Target, the putative Rossmann fold nucleotide-binding protein DprA/Smf from Eubacteriales: MRVIVCGGRDFQDKDFCFRKLDEIISPLKNIEIVSGNAKGADAFGEEYALKKGLKLSVFKADWKKYGRAAGPIRNREMYHYALEDHPMIIAFWDGVSKGTKNMIDVASKNGADIHIVKI

Starting binder, a 119-residue nanobody (VHH): DVQLVESGGGLVQAGGSLRLSCAASGFTFSDYPMYWGRQAPGKGREWVSGILRNGGVTAYASSVKGRFTISRDNAKNTLYLQMNNLKPEDTALYYCAKARSPPQGGEYWGQGTQVTVSS

Computed backbone of the complex, before any changes:
């Protein structure tokens, strides 16, 4: 199962993030965390993977090559990677972050298992 | 080309110390989580320690916690493992690894440096 952990880069409540990840992920098996390599929830997902001994894959946006399109391109790549093994999205979303909305929208169009955690 | 070159291994008596280094090139070192792993003769690879991009988050296998310290110098593109109070069970080929970044790159490892701990 490939779990994308995403959210706004200003999200700073790591303890809350870890409690929600524990609630959603702990009953699941064979977990890989997929990170967009941003600050905030992405970084917390990476730390969670490291501390829990989970597989971790990191997708860095190429801002130099793609400019403003780099985030959306990276998000589509992450989702296509997750599709290969039971995709799940856990989004820590304030209702306004455009990068997080893009990840949710990409996943919603393909009927993925989406957990939106309001922050 | 991603290249990881380990050094600092050798023969040491039980209770001794060694410091391993991993020189990294061919990627932006500061963007990626890094790991140390080891492989004893006739065994599979064992995860030993990991460290996130900024060095502020570390994790250890239970067998080495309290004895080994992982660190990184992002300005020098170098990963370190300080190994104290070495035991014969620590005898292995030690290698560093870069976190996966699909689709552009898989997990990369170095050739390793041999650590042999005598009674």
């Amino acid at each position: 199962m490939r779990v994308i952990v995403c959210g706004g880069r200003d999200f700073q409540d790591k303890d809350f993030c870890f409690r929600k990840l524990d609630e959603i992920i702990s009953p699941l098996k064979n977990i890989e965390i997929v990170s967009g390599n941003a600050k905030g929830a992405d970084a917390f997902g990476e730390e969670y993977a490291l501390k829990k001994g989970l597989k971790l894959s990191v997708f860095k946006a190429d801002w130099k090559k793609y400019g403003r399109a780099a985030g959306p391109i990276r998000n589509r790549e992450m989702y296509h990677y997750a599709l290969e093994d039971h995709p799940m999205i856990i989004a820590f979303w304030d209702g306004v972050s455009k990068g997080t909305k893009n990840m949710i929208d990409v996943a919603s169009k393909n009927g993925a298992d989406i957990h939106i955690v309001k922050i | 080309d991603v290249q990881l070159v380990e050094s600092g291994g050798g023969l040491v008596q039980a209770g001794g110390s060694l410091r391993l280094s991993c020189a990294a090139s061919g990627f932006t070192f500061s963007d990626y989580p890094m790991y140390w792993g080891r492989q004893a003769p006739g065994k599979g690879r064992e995860w030993v320690s990991g460290i996130l991009r900024n060095g502020g988050v570390t994790a250890y296998a239970s067998s080495v916690k309290g004895r080994f310290t992982i660190s990184r110098d992002n300005a020098k593109n170098t990963l370190y493992l300080q190994m104290n109070n070495l035991k014969p069970e620590d005898t292995a080929l030690y290698y560093c690894a870069k976190a996966r970044s699909p689709p552009q790159g898989g997990e990369y490892w170095g050739q390793g440096t041999q650590v042999t701990v005598s009674s």

The site spanned a target helix carrying E46, E47, L50 and K51 and a strand running from L56 to F59. Around these lay the target's loop residues N37 and K60 and helical residues E77 and Y81. The nanobody's CDR2 mainly met the helix, CDR3 followed the strand, and CDR1 touched both.

Numbering is sequential along each chain and follows no antibody scheme. All structures and binding effects described here were inferred by computation, not measured.

## Trial 1: R53K

R53 in CDR2 lay against target N37, hydrogen bonded to it, and formed a salt bridge with target E46. The mutation to lysine was predicted to stabilize the complex, and this design became the reference. K53 lost the salt bridge but kept the N37 contacts and added a hydrogen bond to that residue's backbone. The backbone of binder T58 also gained one to target K51. These bonds may have outweighed the lost ion pair.

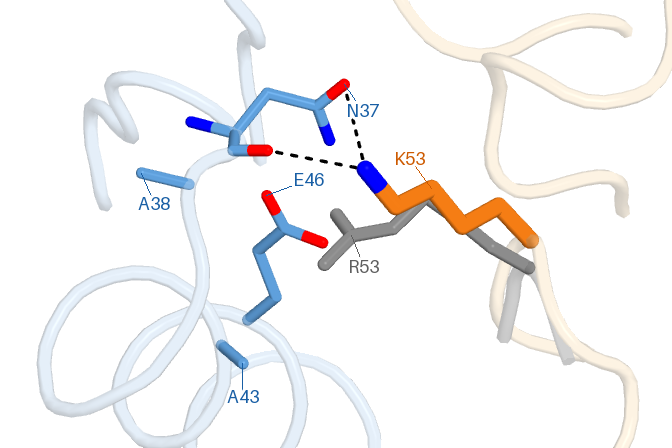
R53K with target N37, A38, A43 and E46, showing the old side chain in gray, the new in orange and target residues in blue. In every panel, a dashed line is a polar contact in that particular model; a bond that most other predictions lack is treated as absent in the text.

## Trial 2: S101M

S101 in CDR3 only grazed target V58. With methionine there, the design scored far below the reference. No reliable bound structure emerged, so the idea that the longer side chain lacked room remained an inference.

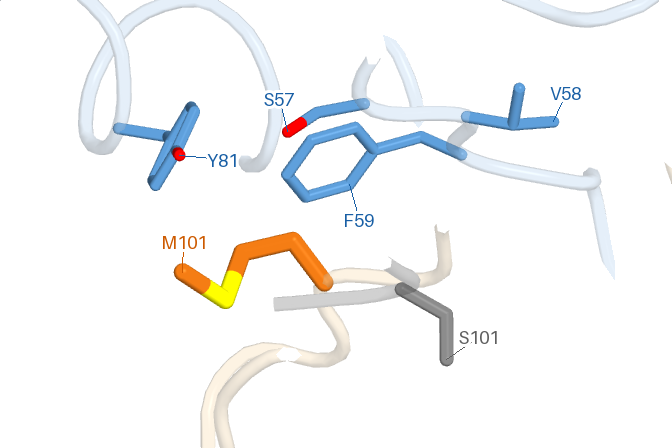
S101M with target S57, V58, F59 and Y81.

## Trial 3: S101W

The same serine, in light contact with target V58, was changed to tryptophan. The predicted effect was strongly negative. The binder could not be placed with confidence, and together with methionine this suggested little tolerance for bulk beside the strand.

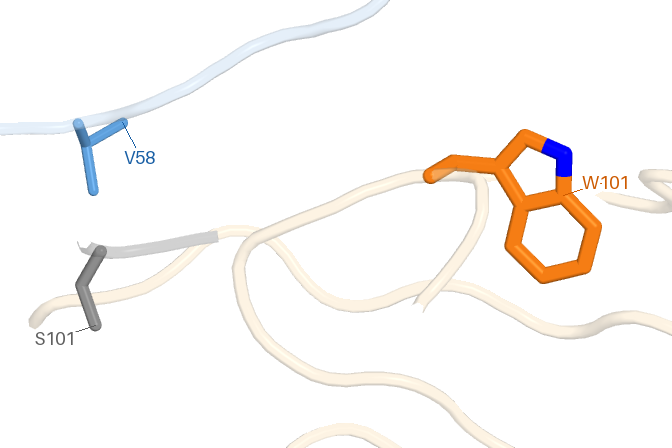
S101W laid onto the earlier design's pose, with target V58.

## Trial 4: P33K

Lysine replaced P33 in CDR1, which rested on target L56 and V58. This was predicted to destabilize the complex severely, and the binding geometry became uncertain. A flexible, charged side chain probably suited this hydrophobic patch much less than the compact proline ring did.

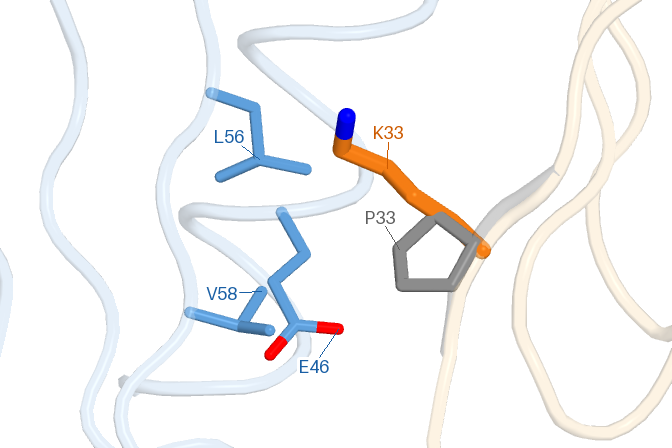
P33K laid onto the earlier design's pose, with target E46, L56 and V58.

## Trial 5: G106S

G106 in CDR3 had no consistent contact with the target. The serine variant scored about level with the reference and was not kept. S106 also stayed clear of the target. Binder R100 gained packing against target Y81, and binder S101 a hydrogen bond to the backbone of target V58, but neither brought a predicted benefit.

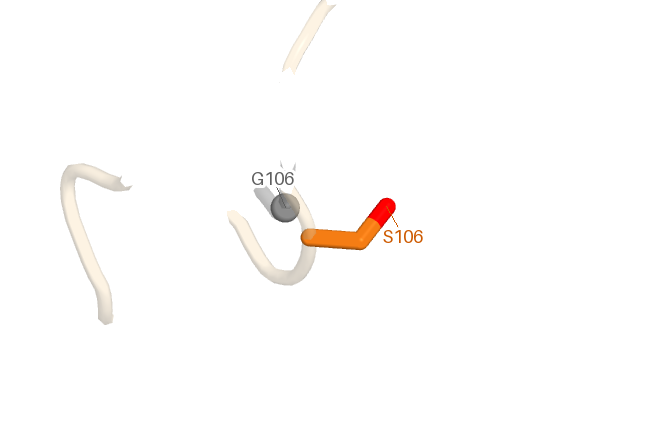
G106S, with no target residue near enough to draw.

## Trial 6: R100Y

R100 in CDR3 lay against target S57, made a backbone-to-backbone hydrogen bond with target V58 and hydrogen bonded to target Y81. It also formed a salt bridge with target E32, close to the like charge of target R2. With tyrosine in its place, the design scored below the reference.

Y100 merely brushed target L56, S57 and V58. Binder K53 lost a hydrogen bond to target N37 and binder T58 its bond to target K51, although the backbone of binder D31 gained one to N37. The ring may have pushed the loop away from the strand.

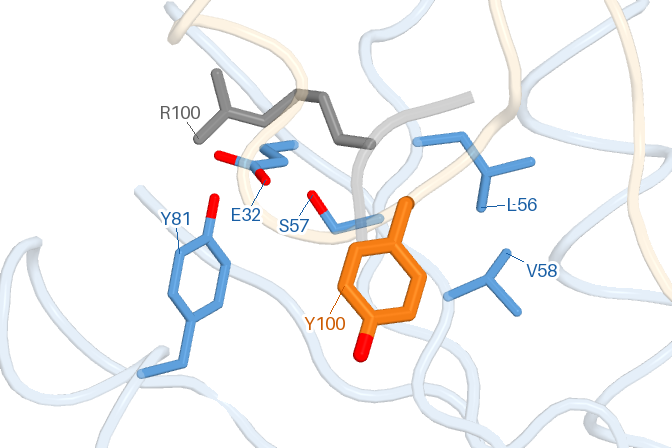
R100Y with target E32, L56, S57, V58 and Y81.

## Trial 7: L52K

L52 in CDR2, which sat against target E46, E47 and L50, was mutated to lysine. A large negative effect was predicted, with no dependable model of the complex. Despite the nearby glutamates, this position probably relied on nonpolar packing against their carbon stems and the target leucine.

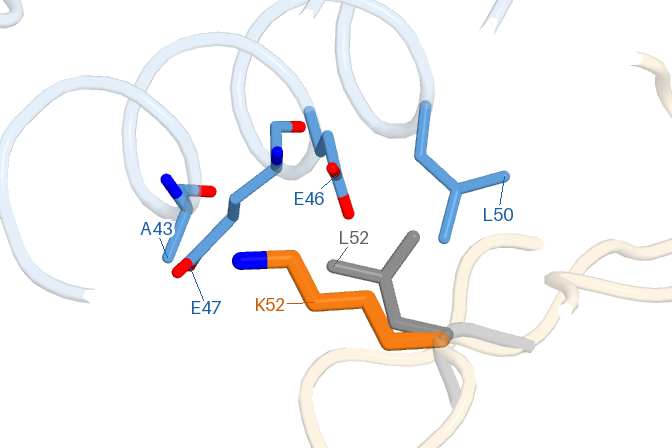
L52K laid onto the earlier design's pose, with target A43, E46, E47 and L50.

## Trial 8: G50L

G50 in CDR2 made marginal contact with target L50. Leucine here scored far below the reference and left the binder's placement unresolved. The space next to the glycine may have been too small for a branched side chain.

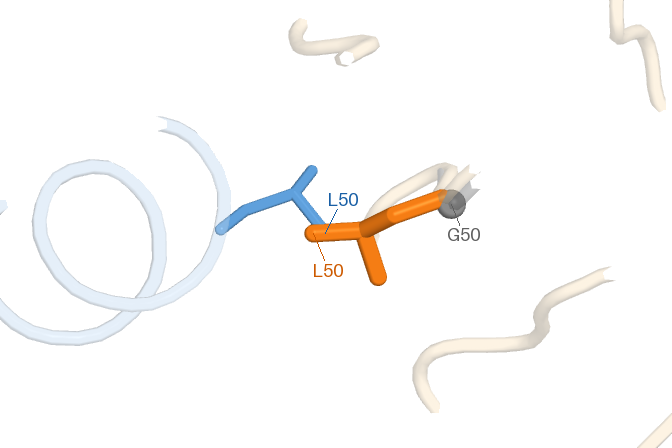
Binder mutation G50L laid onto the earlier design's pose, with target L50.

## Trial 9: P102M

P102 in CDR3 nestled against target S57, F59 and Y81. Methionine was predicted to destabilize the complex. Of those partners M102 kept only F59, and binder T58 lost its backbone hydrogen bond to target K51. Proline's rigid ring likely fitted the two aromatic residues better than a flexible chain did.

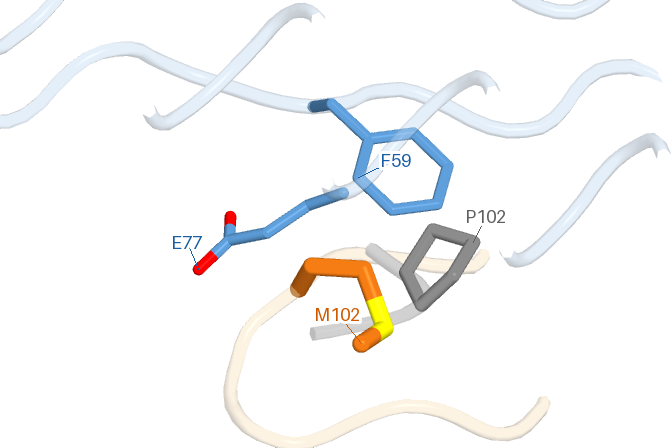
P102M with target F59 and E77, the old binder laid onto the new pose.

## Trial 10: R100N

Binder R100, still contacting target E32, S57, V58 and Y81 and lying near target R2, was changed to asparagine. The predicted effect was positive, so the reference now carried R53K and R100N.

N100 preserved the packing on S57, the backbone pairing with V58 and the hydrogen bond to Y81, and added a hydrogen bond to S57. Both the salt bridge and the like-charge pairing disappeared. Since tyrosine had also removed the charge, the likelier explanation was the fit of a short polar side chain against the strand.

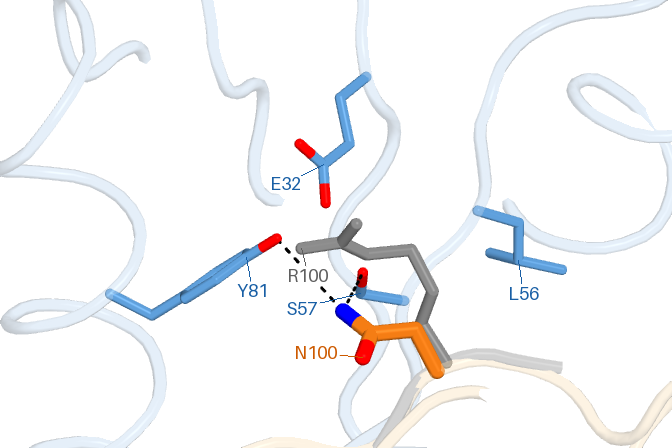
R100N with target E32, L56, S57 and Y81.

## Trial 11: Q104E

Q104 in CDR3 hydrogen bonded to target E77 and to the backbone of target K60. The predicted effect of glutamate was roughly neutral, and glutamine was retained. E104 held no lasting target contact, which suggested that those hydrogen bonds had contributed little.

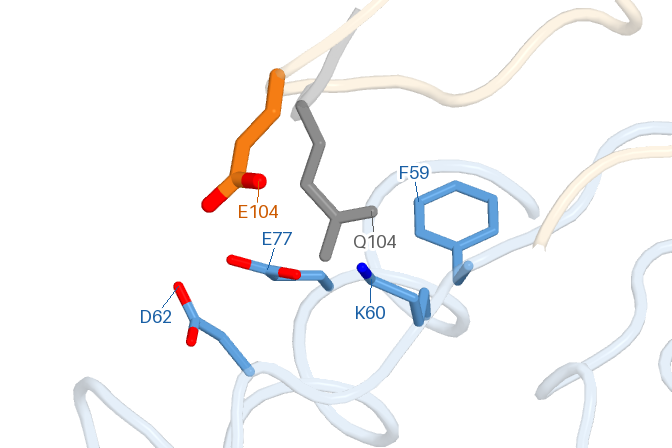
Q104E with target F59, K60, D62 and E77.

## Trial 12: P102Q

Glutamine replaced binder P102, which in this reference lay against target F59 and Y81. The variant scored below the reference. Q102 kept F59 and made a backbone-to-backbone hydrogen bond with target V58, but no longer met Y81, while binder P103 came away from target E77. As with methionine, losing proline's shape and its Y81 contact was a plausible cause.

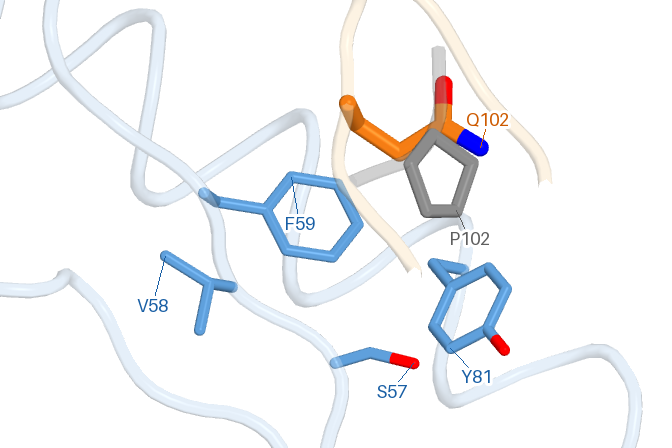
P102Q with target S57, V58, F59 and Y81.

## Trial 13: A59L

A59 in CDR2 rested against target L50. Mutation to leucine was predicted to destabilize the complex greatly. No trustworthy arrangement of the two proteins was found, perhaps because alanine's methyl group had already filled the available space.

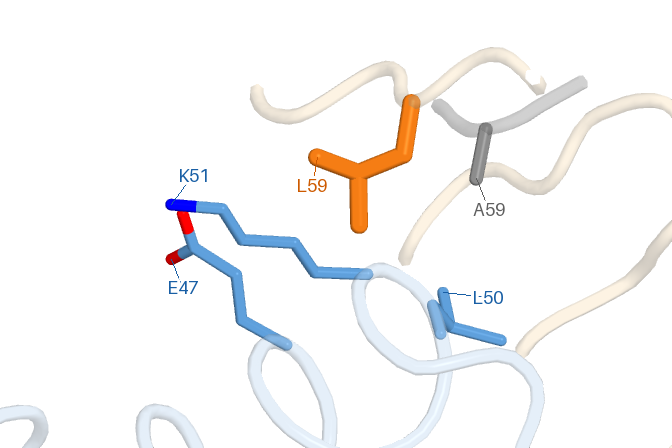
A59L with target E47, L50 and K51.

## Trial 14: A59W

Tryptophan was then tried in place of the same alanine beside target L50. The design scored far below the reference. W59 touched target L50, K51 and G53, so the contacts alone did not explain the result. Taken with leucine, it suggested that bulk here disturbed how CDR2 sat on the helix.

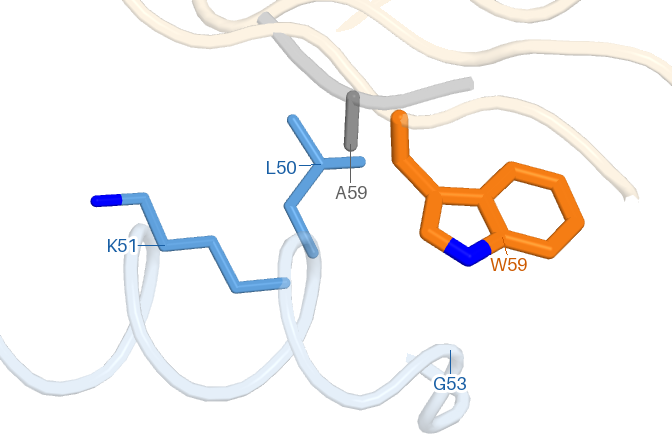
A59W with target L50, K51 and G53.

## Trial 15: S101P

Binder S101, now packed against target V58, was mutated to proline. The predicted effect was large and negative, and no clear binding mode emerged. Proline restricts the backbone and removes its amide hydrogen, which could have distorted the loop where it paired with the target strand.

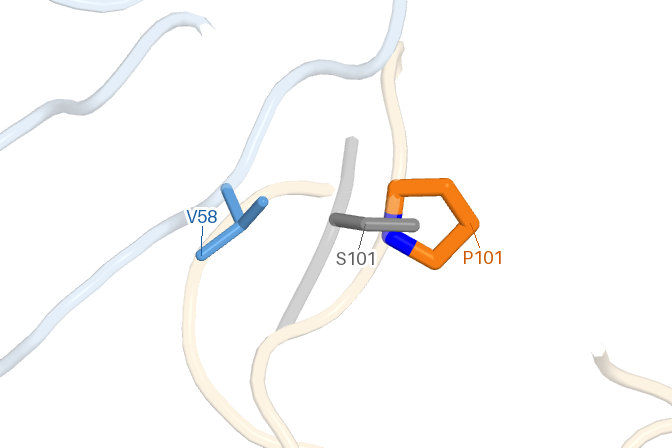
S101P with target V58.

## Trial 16: Y35V

Y35 in CDR1 leaned on target L50. Shortening it to valine put the design far below the reference. V35 made no persistent contact with the target, presumably because it could not reach as far as the aromatic ring.

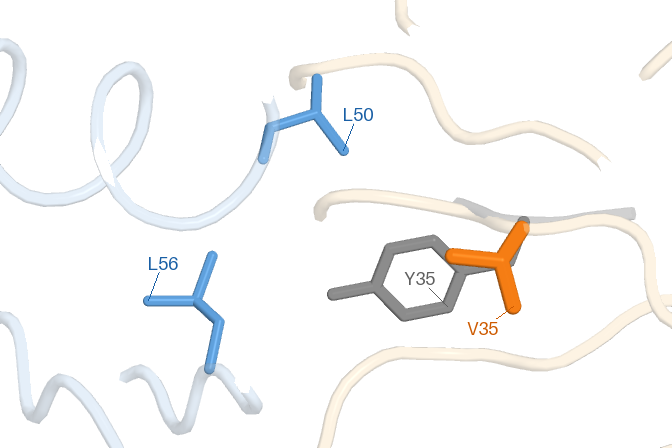
Y35V with target L50 and L56.

## Trial 17: T58V

T58 in CDR2 hydrogen bonded through its backbone to target K51. Valine left the predicted stability about unchanged and was not carried forward. The bond persisted, consistent with a main-chain contact and a replacement of similar shape.

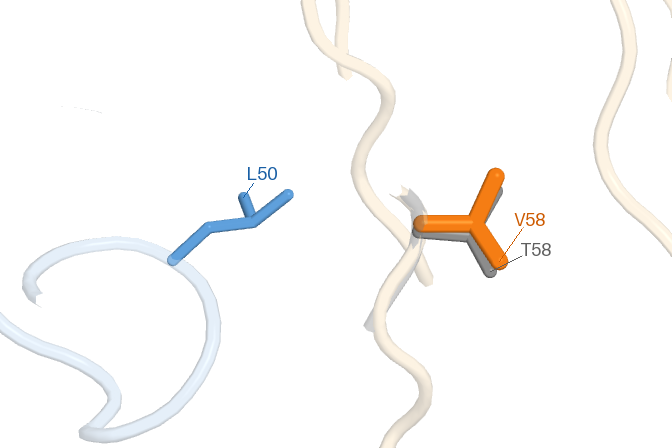
Binder mutation T58V with target L50.

## Trial 18: G50A

Alanine replaced binder G50, which only just reached target L50. The mutation was predicted to destabilize the complex. A50 packed against that leucine, but binder Y35 no longer did. Even a methyl group apparently competed with the tyrosine for space, in keeping with the larger penalty for G50L.

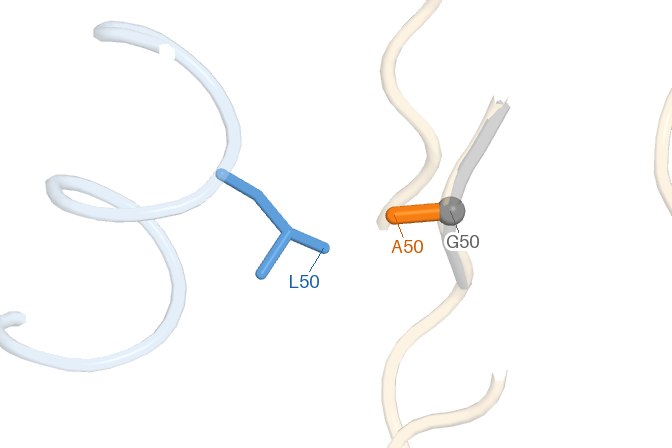
Binder mutation G50A with target L50.

## Trial 19: A99V

A99 in CDR3, which had no regular contact with the target, was mutated to valine. The variant scored above the reference and replaced it. V99 reached target L56 and V58, probably extending the hydrophobic cover that binder P33 gave the same patch.

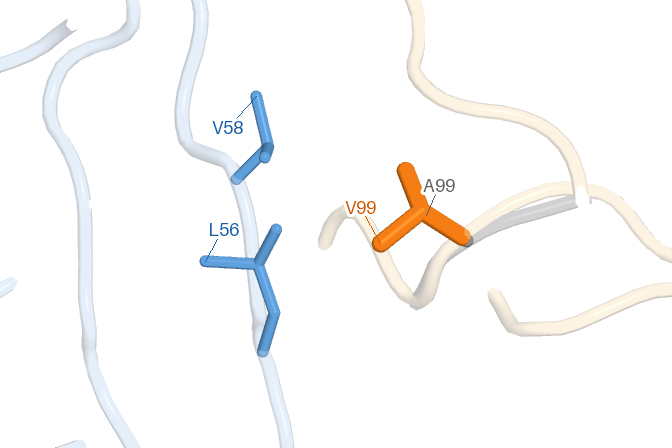
A99V with target L56 and V58.

## The final design

The best design combined R53K, R100N and A99V. It scored far above the starting nanobody, and its interface was predicted with moderate confidence.

Final sequence: DVQLVESGGGLVQAGGSLRLSCAASGFTFSDYPMYWGRQAPGKGREWVSGILKNGGVTAYASSVKGRFTISRDNAKNTLYLQMNNLKPEDTALYYCAKVNSPPQGGEYWGQGTQVTVSS

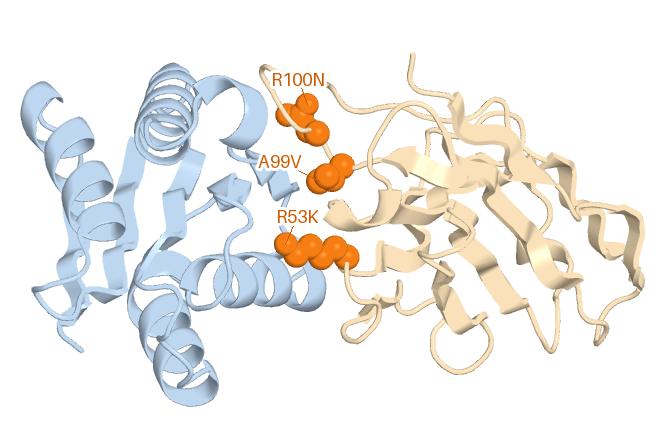
The whole final complex, with the target in pale blue, the binder in pale orange and side chains that differ from the start as orange spheres.

## What this target wants from a binder

At the target helix, the predictions favored a close nonpolar fit around L50. On the binder this meant a large aromatic at 35, leucine at 52, glycine at 50 and alanine at 59. Toward target N37, lysine at binder position 53 was preferred to arginine, even at the cost of a salt bridge.

Along the strand, they favored compact hydrophobic residues, binder P33 and V99, over target L56 and V58. The short, polar N100 suited target S57 and Y81 while keeping its backbone paired with V58. Serine at binder 101 and proline at 102 outscored every replacement tried. Binder D31 formed a salt bridge with target K60 in both the starting and final models, but its importance was not tested. The mutations tried at binder 58, 104 and 106 made little predicted difference.

The predictions argued against lysine at binder 33 or 52, added bulk at 50, 59 or 101, proline at 101, tyrosine at 100 and shortening Y35. Enlarging a small side chain was favored only at 99, where a modest increase reached a hydrophobic surface.